The target is the bacterial large ribosomal subunit protein bL9.

Target sequence: MKVVLLENVKKLGKVGDVVNVSDGYAANFLFPRKLAQVATPDILKRVEQIKVNKAKSEKEEMNKLTELSRSIKDEKIVISAKAKGEKLFGSIDAGAIAKEIKNQLGIEIGRENIKLESPIKEIGEKKINIEFLKNIKTNIIVEVREEK

Starting nanobody, numbered sequentially along the chain: QVQLVESGGGPVEAGGSLRLSCAASGRISSKNIFAWFRQAPGKEREFLSVLHWAVGYASIADSVKGRFTMSRDPAKITVYLQMNGLKPEDTAVYYCAARAPGAGRRTGRPDSYADWGQGTQVTVSS

Structure prediction before any mutation:
């Protein structure tokens, strides 16, 4: 019989997979343990539609990120920090940059997407690499100004 | 300069939905940023969402995330605010705003925006 897996089952498949199994294996092992359910025609149709919708949604999100990365390239943000001469009293890390990207450009981004080898400790401009995904990369300009 | 006209406000029952429109005209650049704000009686203007015109990328303030979405129609030169699951505390005048990009300006600050609509009233009854 055809069953839909409710959990990952070793040597059978992953959650959401439709597999053929013996009736005895389903009735005596899979169903009592809630590891699978009968793959009725309605369930098979719903599972296929969910997979199609998920794939479409993921592709749309990737396209939006690609367009966004191109549109923000070389955009400038300004961060004010306390300094003596050219040196900051503190430093500016990836978290601070991500926060200011949200505040100034309106773009939701995590600190893990900011590729910063070391915190910024000086006044001036620095080109900062951003990786939304492995193949979706861009950069912005961070201008650090002395806080008055 | 961008001229902005809001519409789609009005009375609505709690749990209901509204879609606000903001028709834009004038000198619109692909680099323009559009935003929605609201102002409840006796309160300051509250940032709700921002949209990058060229690509349609939008972000939503945490206070309304999951209930509100922002979008655009480039053919009609219009931005939208879709509001679902409305609550009495959503009662406010809703404003559309626009600005050019600029270093140091903050998307959540009303004083970062040069162009404003007249506002449209949303009233949510319990």
């Amino acid at each position: 019989m055809k069953v839909v897996l409710l959990e990952n089952v070793k040597k059978l498949g992953k959650v959401g997979d439709v597999v053929n199994v013996s009736d005895g294996y389903a009735a005596n092992f899979l169903f009592p343990r809630k590891l699978a359910q009968v793959a009725t025609p309605d369930i098979l149709k719903r599972v296929e539609q969910i997979k199609v919708n998920k794939a479409k949604s993921e592709k749309e999100e990737m396209n939006k990120l690609t367009e966004l990365s191109r549109s923000i390239k070389d955009e400038k943000i300004v961060i004010s920090a306390k300094a003596k001469g050219e040196k900051l009293f503190g430093s500016i890390d990836a978290g601070a940059i991500a926060k200011e990207i949200k505040n100034q450009l309106g773009i939701e981004i995590g600190r893990e997407n900011i590729k910063l080898e070391s915190p910024i400790k000086e006044i001036g401009e620095k080109k900062i690499n951003i990786e939304f995904l492995k193949n979706i990369k861009t950069n912005i300009i961070v201008e650090v100004r002395e806080e008055k | 300069q961008v001229q902005l006209v809001e519409s789609g406000g009005g009375p609505v029952e709690a749990g209901g939905s509204l879609r606000l429109s903001c028709a834009a005209s004038g000198r619109i650049s692909s680099k323009n940023i559009f935003a929605w704000f609201r102002q409840a009686p006796g309160k300051e203007r509250e940032f709700l969402s921002v949209l990058h015109w060229a690509v349609g990328y939008a972000s939503i303030a945490d206070s309304v995330k999951g209930r509100f979405t922002m979008s655009r129609d480039p053919a009609k030169i219009t931005v939208y605010l879709q509001m679902n699951g409305l609550k009495p505390e959503d009662t406010a005048v809703y404003y559309c705003a626009a600005r050019a990009p600029g270093a140091g300006r903050r998307t959540g600050r009303p004083d970062s925006y040069a162009d404003w609509g007249q506002g449209t009233q949303v009233t949510v009854s319990s």

No experimental measurements were used here; the structures and all effects on binding are computational predictions.

The first step was the substitution R106G in CDR3, the third binding loop. In the starting design, the binder's R106 formed a salt bridge with the target's E100. The variant came out behind in the prediction, so the starting design remained the running best. The model did not settle on a trustworthy placement for G106, and its contacts can't be read. Glycine has neither a charge to pair with a glutamate nor a side chain to fill the space, and losing both at once is the likely reason.

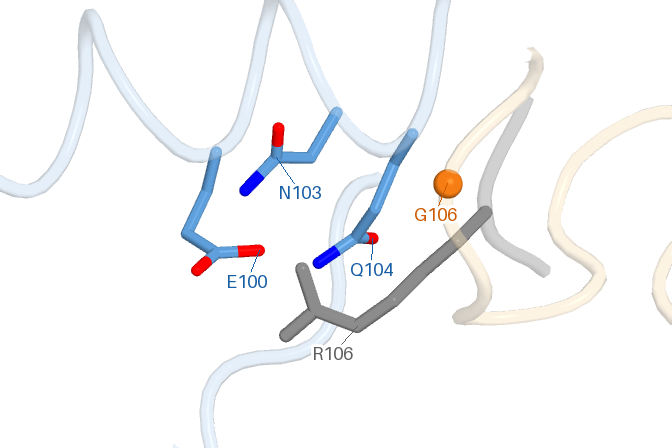
Close-up of R106G, with the old side chain in gray, the new one in orange and the target's E100, N103 and Q104 in blue. The close-ups each come from a single predicted structure, whose polar contacts are dashed; a bond that most other predictions lack is treated as absent in the text.

The next step stayed in CDR3 with T107S. The binder's T107 was tied to the target's N103 twice, once backbone to backbone and once from its side chain to the N103 backbone, and it also packed against Q104 and L105. The substitution was predicted to weaken binding, and T107 was kept. No reliable pose emerged for the serine. Since serine keeps the hydroxyl and lacks only threonine's methyl group, the lost packing of that methyl is the probable cause.

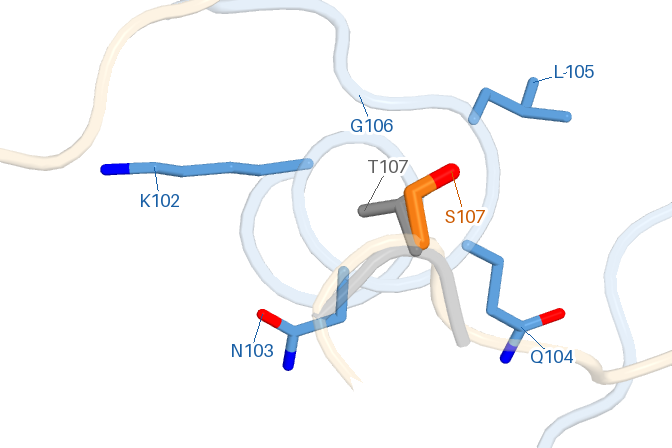
Close-up of T107S, the variant laid onto the earlier design's pose, with the target's K102, N103, Q104, L105 and G106.

R106P returned to the arginine that paired with the target's E100. This time the substitution was predicted to be tolerated: it ranked level with the running best, which was left unchanged. P106 made only slight contact with the target's N103 and Q104, and the binder's V55, in CDR2, no longer packed on E67. Proline can't replace the salt bridge, so that bridge was probably not essential to the predicted binding. Proline does keep some bulk where glycine has none, which may be why the two fared differently.

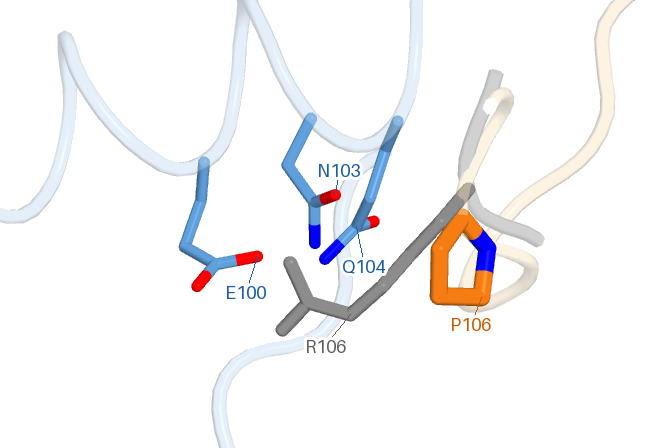
Close-up of R106P, with the target's E100, N103 and Q104.

Y57K moved to CDR2, the second binding loop. The binder's Y57 packed on the target's L68 and I107, and its side chain hydrogen-bonded to the backbone of E108. The lysine made no clear difference in the prediction, and Y57 stayed in the running best. K57 kept little more than a loose approach to G106, while the neighboring V55 shifted its packing from E67 to I107. That new contact may have made up for part of what the tyrosine had supplied, but the contacts alone don't explain so even a result.

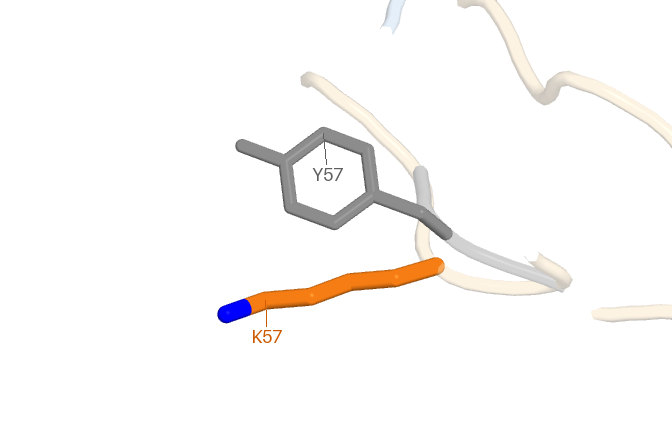
Close-up of Y57K, the old binder laid onto the new pose, with no target residue close enough to be drawn.

At the tip of CDR3, G104K was tried next. The binder's G104 sat near the target's V78 and Q104 without making much of either. The variant was predicted to bind worse and was not carried forward. K104 had no dependable placement, so its contacts are unknown. A long, charged side chain in a spot that had held none was probably hard to accommodate.

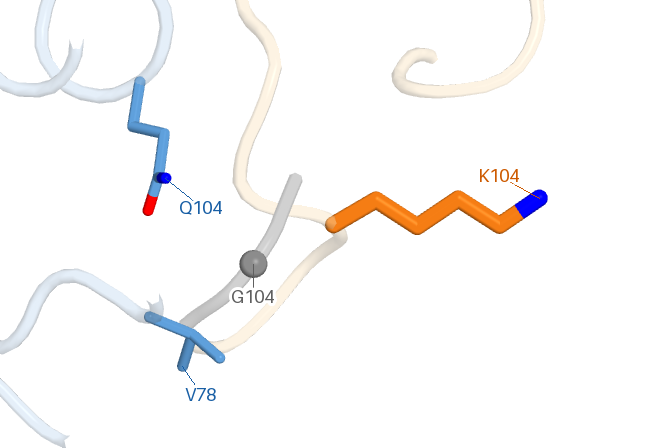
Close-up of G104K, the variant laid onto the earlier design's pose, with the target's V78 and Q104.

S59K followed, in CDR2. The side chain of the binder's S59 hydrogen-bonded to the backbone of the target's G106, and the residue packed on E108. The lysine was predicted to be damaging, and the serine was retained. The predicted pose was again too uncertain to show what K59 touched. E108 might have welcomed a positive charge, but the target's K102 is also close by, and repulsion from it is one possible reason.

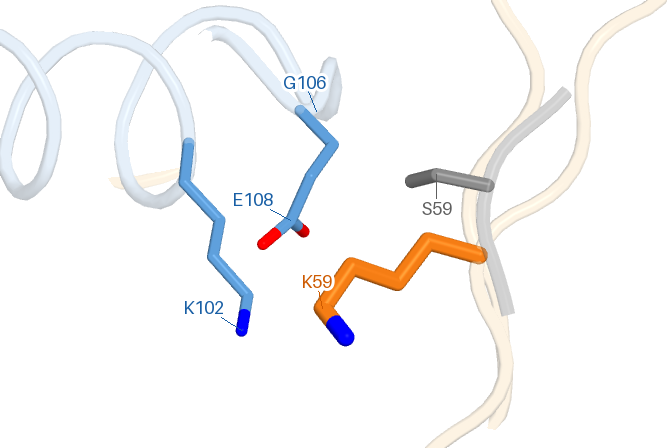
Close-up of S59K, with the target's K102, G106 and E108.

P101L was made near the start of CDR3, where the binder's P101 only grazed the target's E75. The variant came out far ahead in the prediction and became the running best, so L101 was carried into the steps that followed. L101 packed on the target's L105, while the binder's R99 lost its side-chain hydrogen bond to the backbone of Q104. A greasy side chain meeting another greasy side chain is the likely source of the gain, and it seems to have outweighed the lost hydrogen bond.

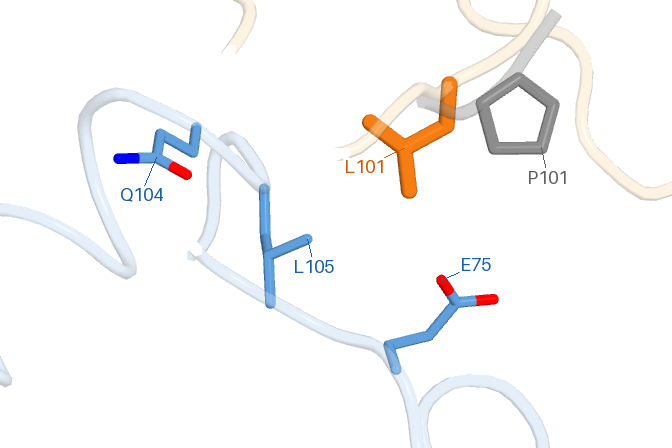
Close-up of P101L, with the target's E75, Q104 and L105.

With L101 in place, R105P was tested. The binder's R105 lay loosely against the target's N103 and Q104. The substitution was predicted to weaken binding by a large margin, and R105 was kept. P105 stayed near Q104 only, but the effects spread: the binder's A103 came off K76, and S59 gave up both its hydrogen bond to the G106 backbone and its packing on E108 for a hydrogen bond to E108. Proline stiffens a backbone, and a reshaped CDR3 is a plausible cause.

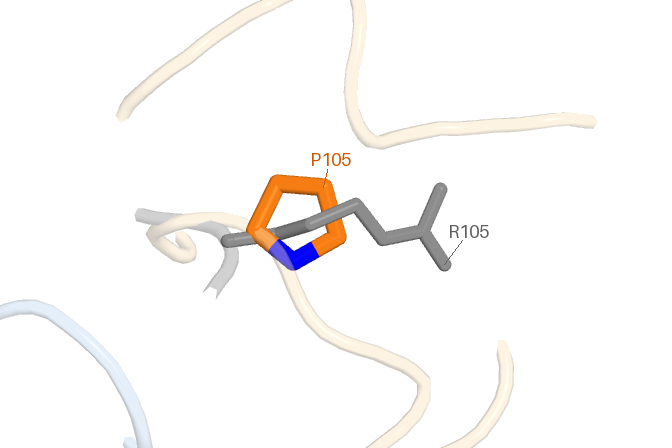
Close-up of R105P, with no target residue close enough to be drawn.

R105T put a smaller, uncharged side chain at the same position, where the arginine had the same loose contact with the target's N103 and Q104. It too fell behind in the prediction, though less steeply than the proline, and the running best stood. T105 kept the same light contact with N103 and Q104, so the listed contacts don't account for the drop. Both replacements removed the arginine's length and positive charge, which may have helped in a way the contacts don't show.

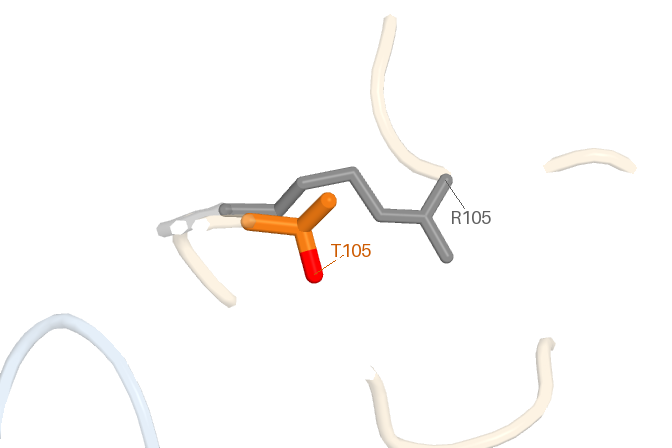
Close-up of R105T, with no target residue close enough to be drawn.

L101F then tested the newly introduced leucine, which packed on the target's L105. The phenylalanine was predicted to bind far worse, and L101 was retained. F101 still packed on L105, so the contact itself was not lost. The larger, flat ring probably fits this spot less well than leucine does, which suggests that size and shape matter here as well as greasiness.

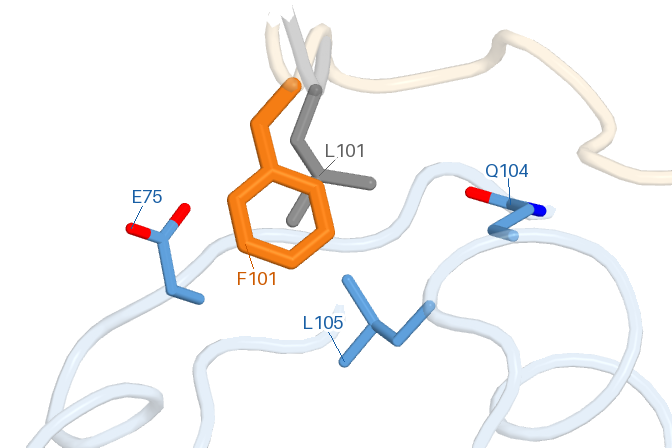
Close-up of L101F, with the target's E75, Q104 and L105.

N32H was made in CDR1, the first binding loop, where the binder's N32 had no lasting contact with the target. The variant was predicted to be advantageous, and H32 joined L101 in the running best. Like the asparagine, the histidine had no lasting contact with the target. The contacts therefore give no reason for the gain; an indirect effect on the loop is possible but can't be seen here.

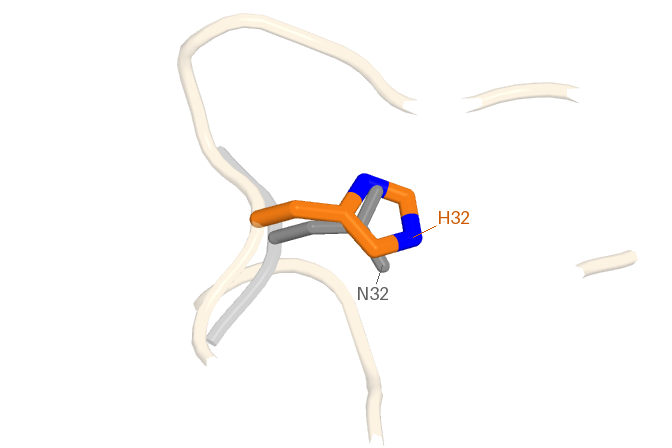
Close-up of N32H, with no target residue close enough to be drawn.

G56Q came next, in CDR2, at a glycine lying close to the target's K64 without firm contact. The glutamine was predicted to weaken binding, so G56 was kept. Q56 found no stable partner on the target, and the binder's S59 again exchanged its hydrogen bond to the G106 backbone and its packing on E108 for a hydrogen bond to E108. Adding a sizeable side chain that gained nothing probably disturbed a close fit.

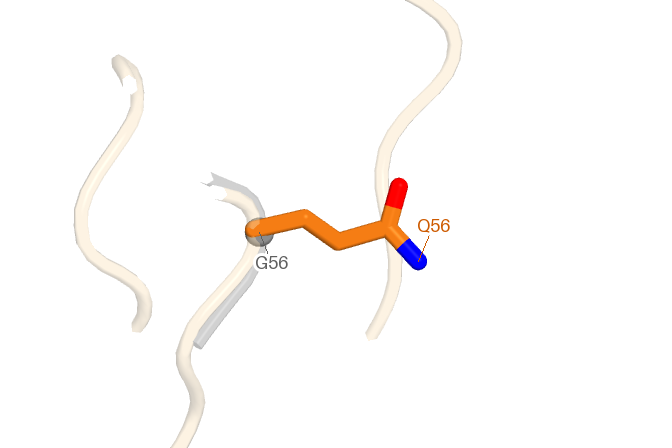
Close-up of G56Q, with no target residue close enough to be drawn.

H52V changed another CDR2 residue. The side chain of the binder's H52 hydrogen-bonded to the backbone of the target's L105 and also packed on I107. The valine came out far behind in the prediction, and the histidine stayed. V52 still packed on I107 but no longer had the hydrogen bond to L105, and S59 lost its own to the G106 backbone. Valine's side chain can't form hydrogen bonds, so the missing polar link is the likeliest explanation.

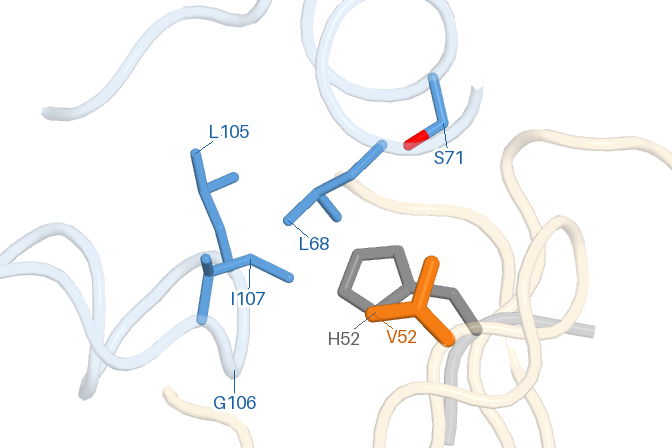
Close-up of H52V, with the target's L68, S71, L105, G106 and I107.

S59L revisited the serine that hydrogen-bonded to the backbone of the target's G106 and packed on E108. The prediction put it on a par with the running best, which was not changed. L59 packed more widely, on K102, G106, I107 and E108, while the binder's K65 lost its salt bridge with E108. Broader greasy contact may have offset the lost polar ones. Since leucine was tolerated and lysine was not, charge looks a likelier problem than size at this position.

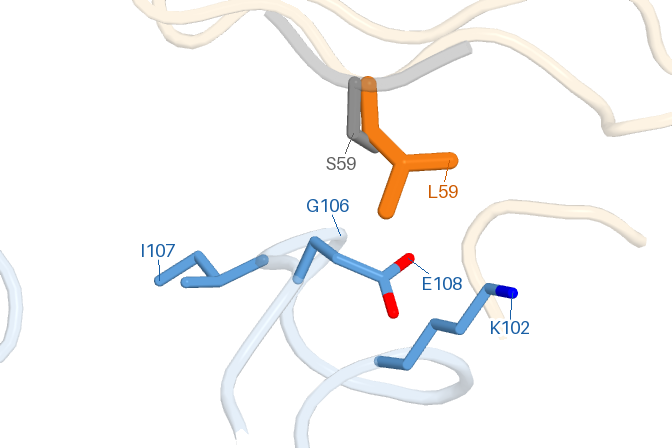
Close-up of S59L, with the target's K102, G106, I107 and E108.

R106Y went back to the arginine paired with the target's E100. The substitution was predicted to be neither better nor worse, and R106 remained in the running best. Y106 formed a hydrogen bond to E100 and packed on N103 and Q104. An aromatic side chain that can also hydrogen-bond seems to be a fair exchange for the salt bridge.

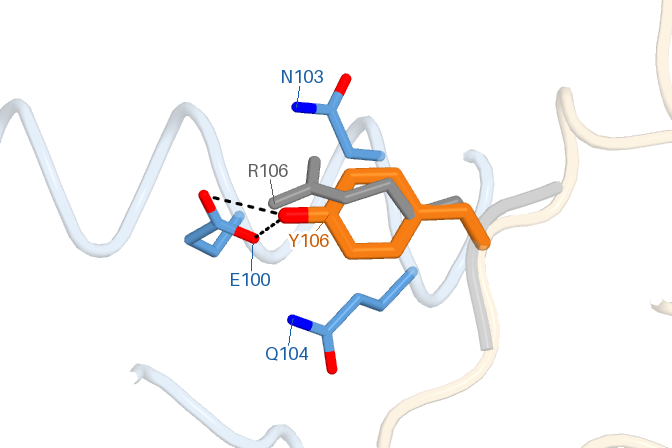
Close-up of R106Y, with the target's E100, N103 and Q104.

V55S was made in CDR2, where the binder's V55 packed on the target's E67 and L68 in the running best. The serine was predicted to strengthen binding and was carried forward. S55 packed on K64 as well as E67 and L68. Elsewhere L101 gained packing on E75, while G104 lost a backbone hydrogen bond to Q104. A small polar side chain probably suits a surface where charged K64 and E67 flank the leucine.

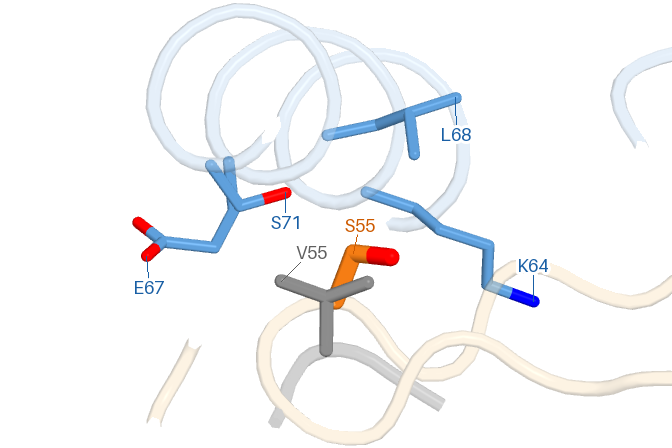
Close-up of V55S, with the target's K64, E67, L68 and S71.

The final running best, and the best design overall, carried P101L, N32H and V55S, and was predicted to bind far better than the starting design.

Final design: QVQLVESGGGPVEAGGSLRLSCAASGRISSKHIFAWFRQAPGKEREFLSVLHWASGYASIADSVKGRFTMSRDPAKITVYLQMNGLKPEDTAVYYCAARALGAGRRTGRPDSYADWGQGTQVTVSS

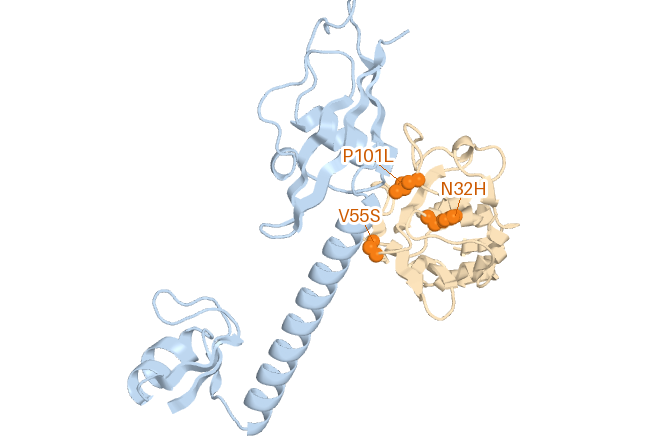
The whole final complex, with the target in pale blue, the binder in pale orange and the side chains that differ from the start as orange spheres.

What this target appears to want is a binder that follows the stretch from N103 to E108 closely and also reaches the helix at K64, E67 and L68. Along that stretch the predictions favor side chains that can hydrogen-bond to the target's exposed backbone. H52 does so at L105, and losing it was costly; T107 does so at N103, and even its methyl group seems to count. At position 101 they favor leucine, against L105: proline did much worse, and so did the bulkier phenylalanine.

Facing E100, position 106 is more forgiving. Arginine, tyrosine and proline ranked alike, so a charge is not required, but glycine is best avoided. Position 59 accepted serine or leucine but not lysine, and next to K64 and E67 a small polar serine was preferred to valine at position 55. Y57 makes many contacts, yet lysine was tolerated there in the starting design, so its importance remains unsettled. The benefit of H32 is predicted but unexplained.

The predictions also advise against adding long side chains at G104 or G56, and against replacing R105, especially with proline. In the final model K31 pairs with E75 and K65 with E108, while V50 packs on G106 and A103 on K76. None of these four was substituted, so their value is inferred from contacts alone.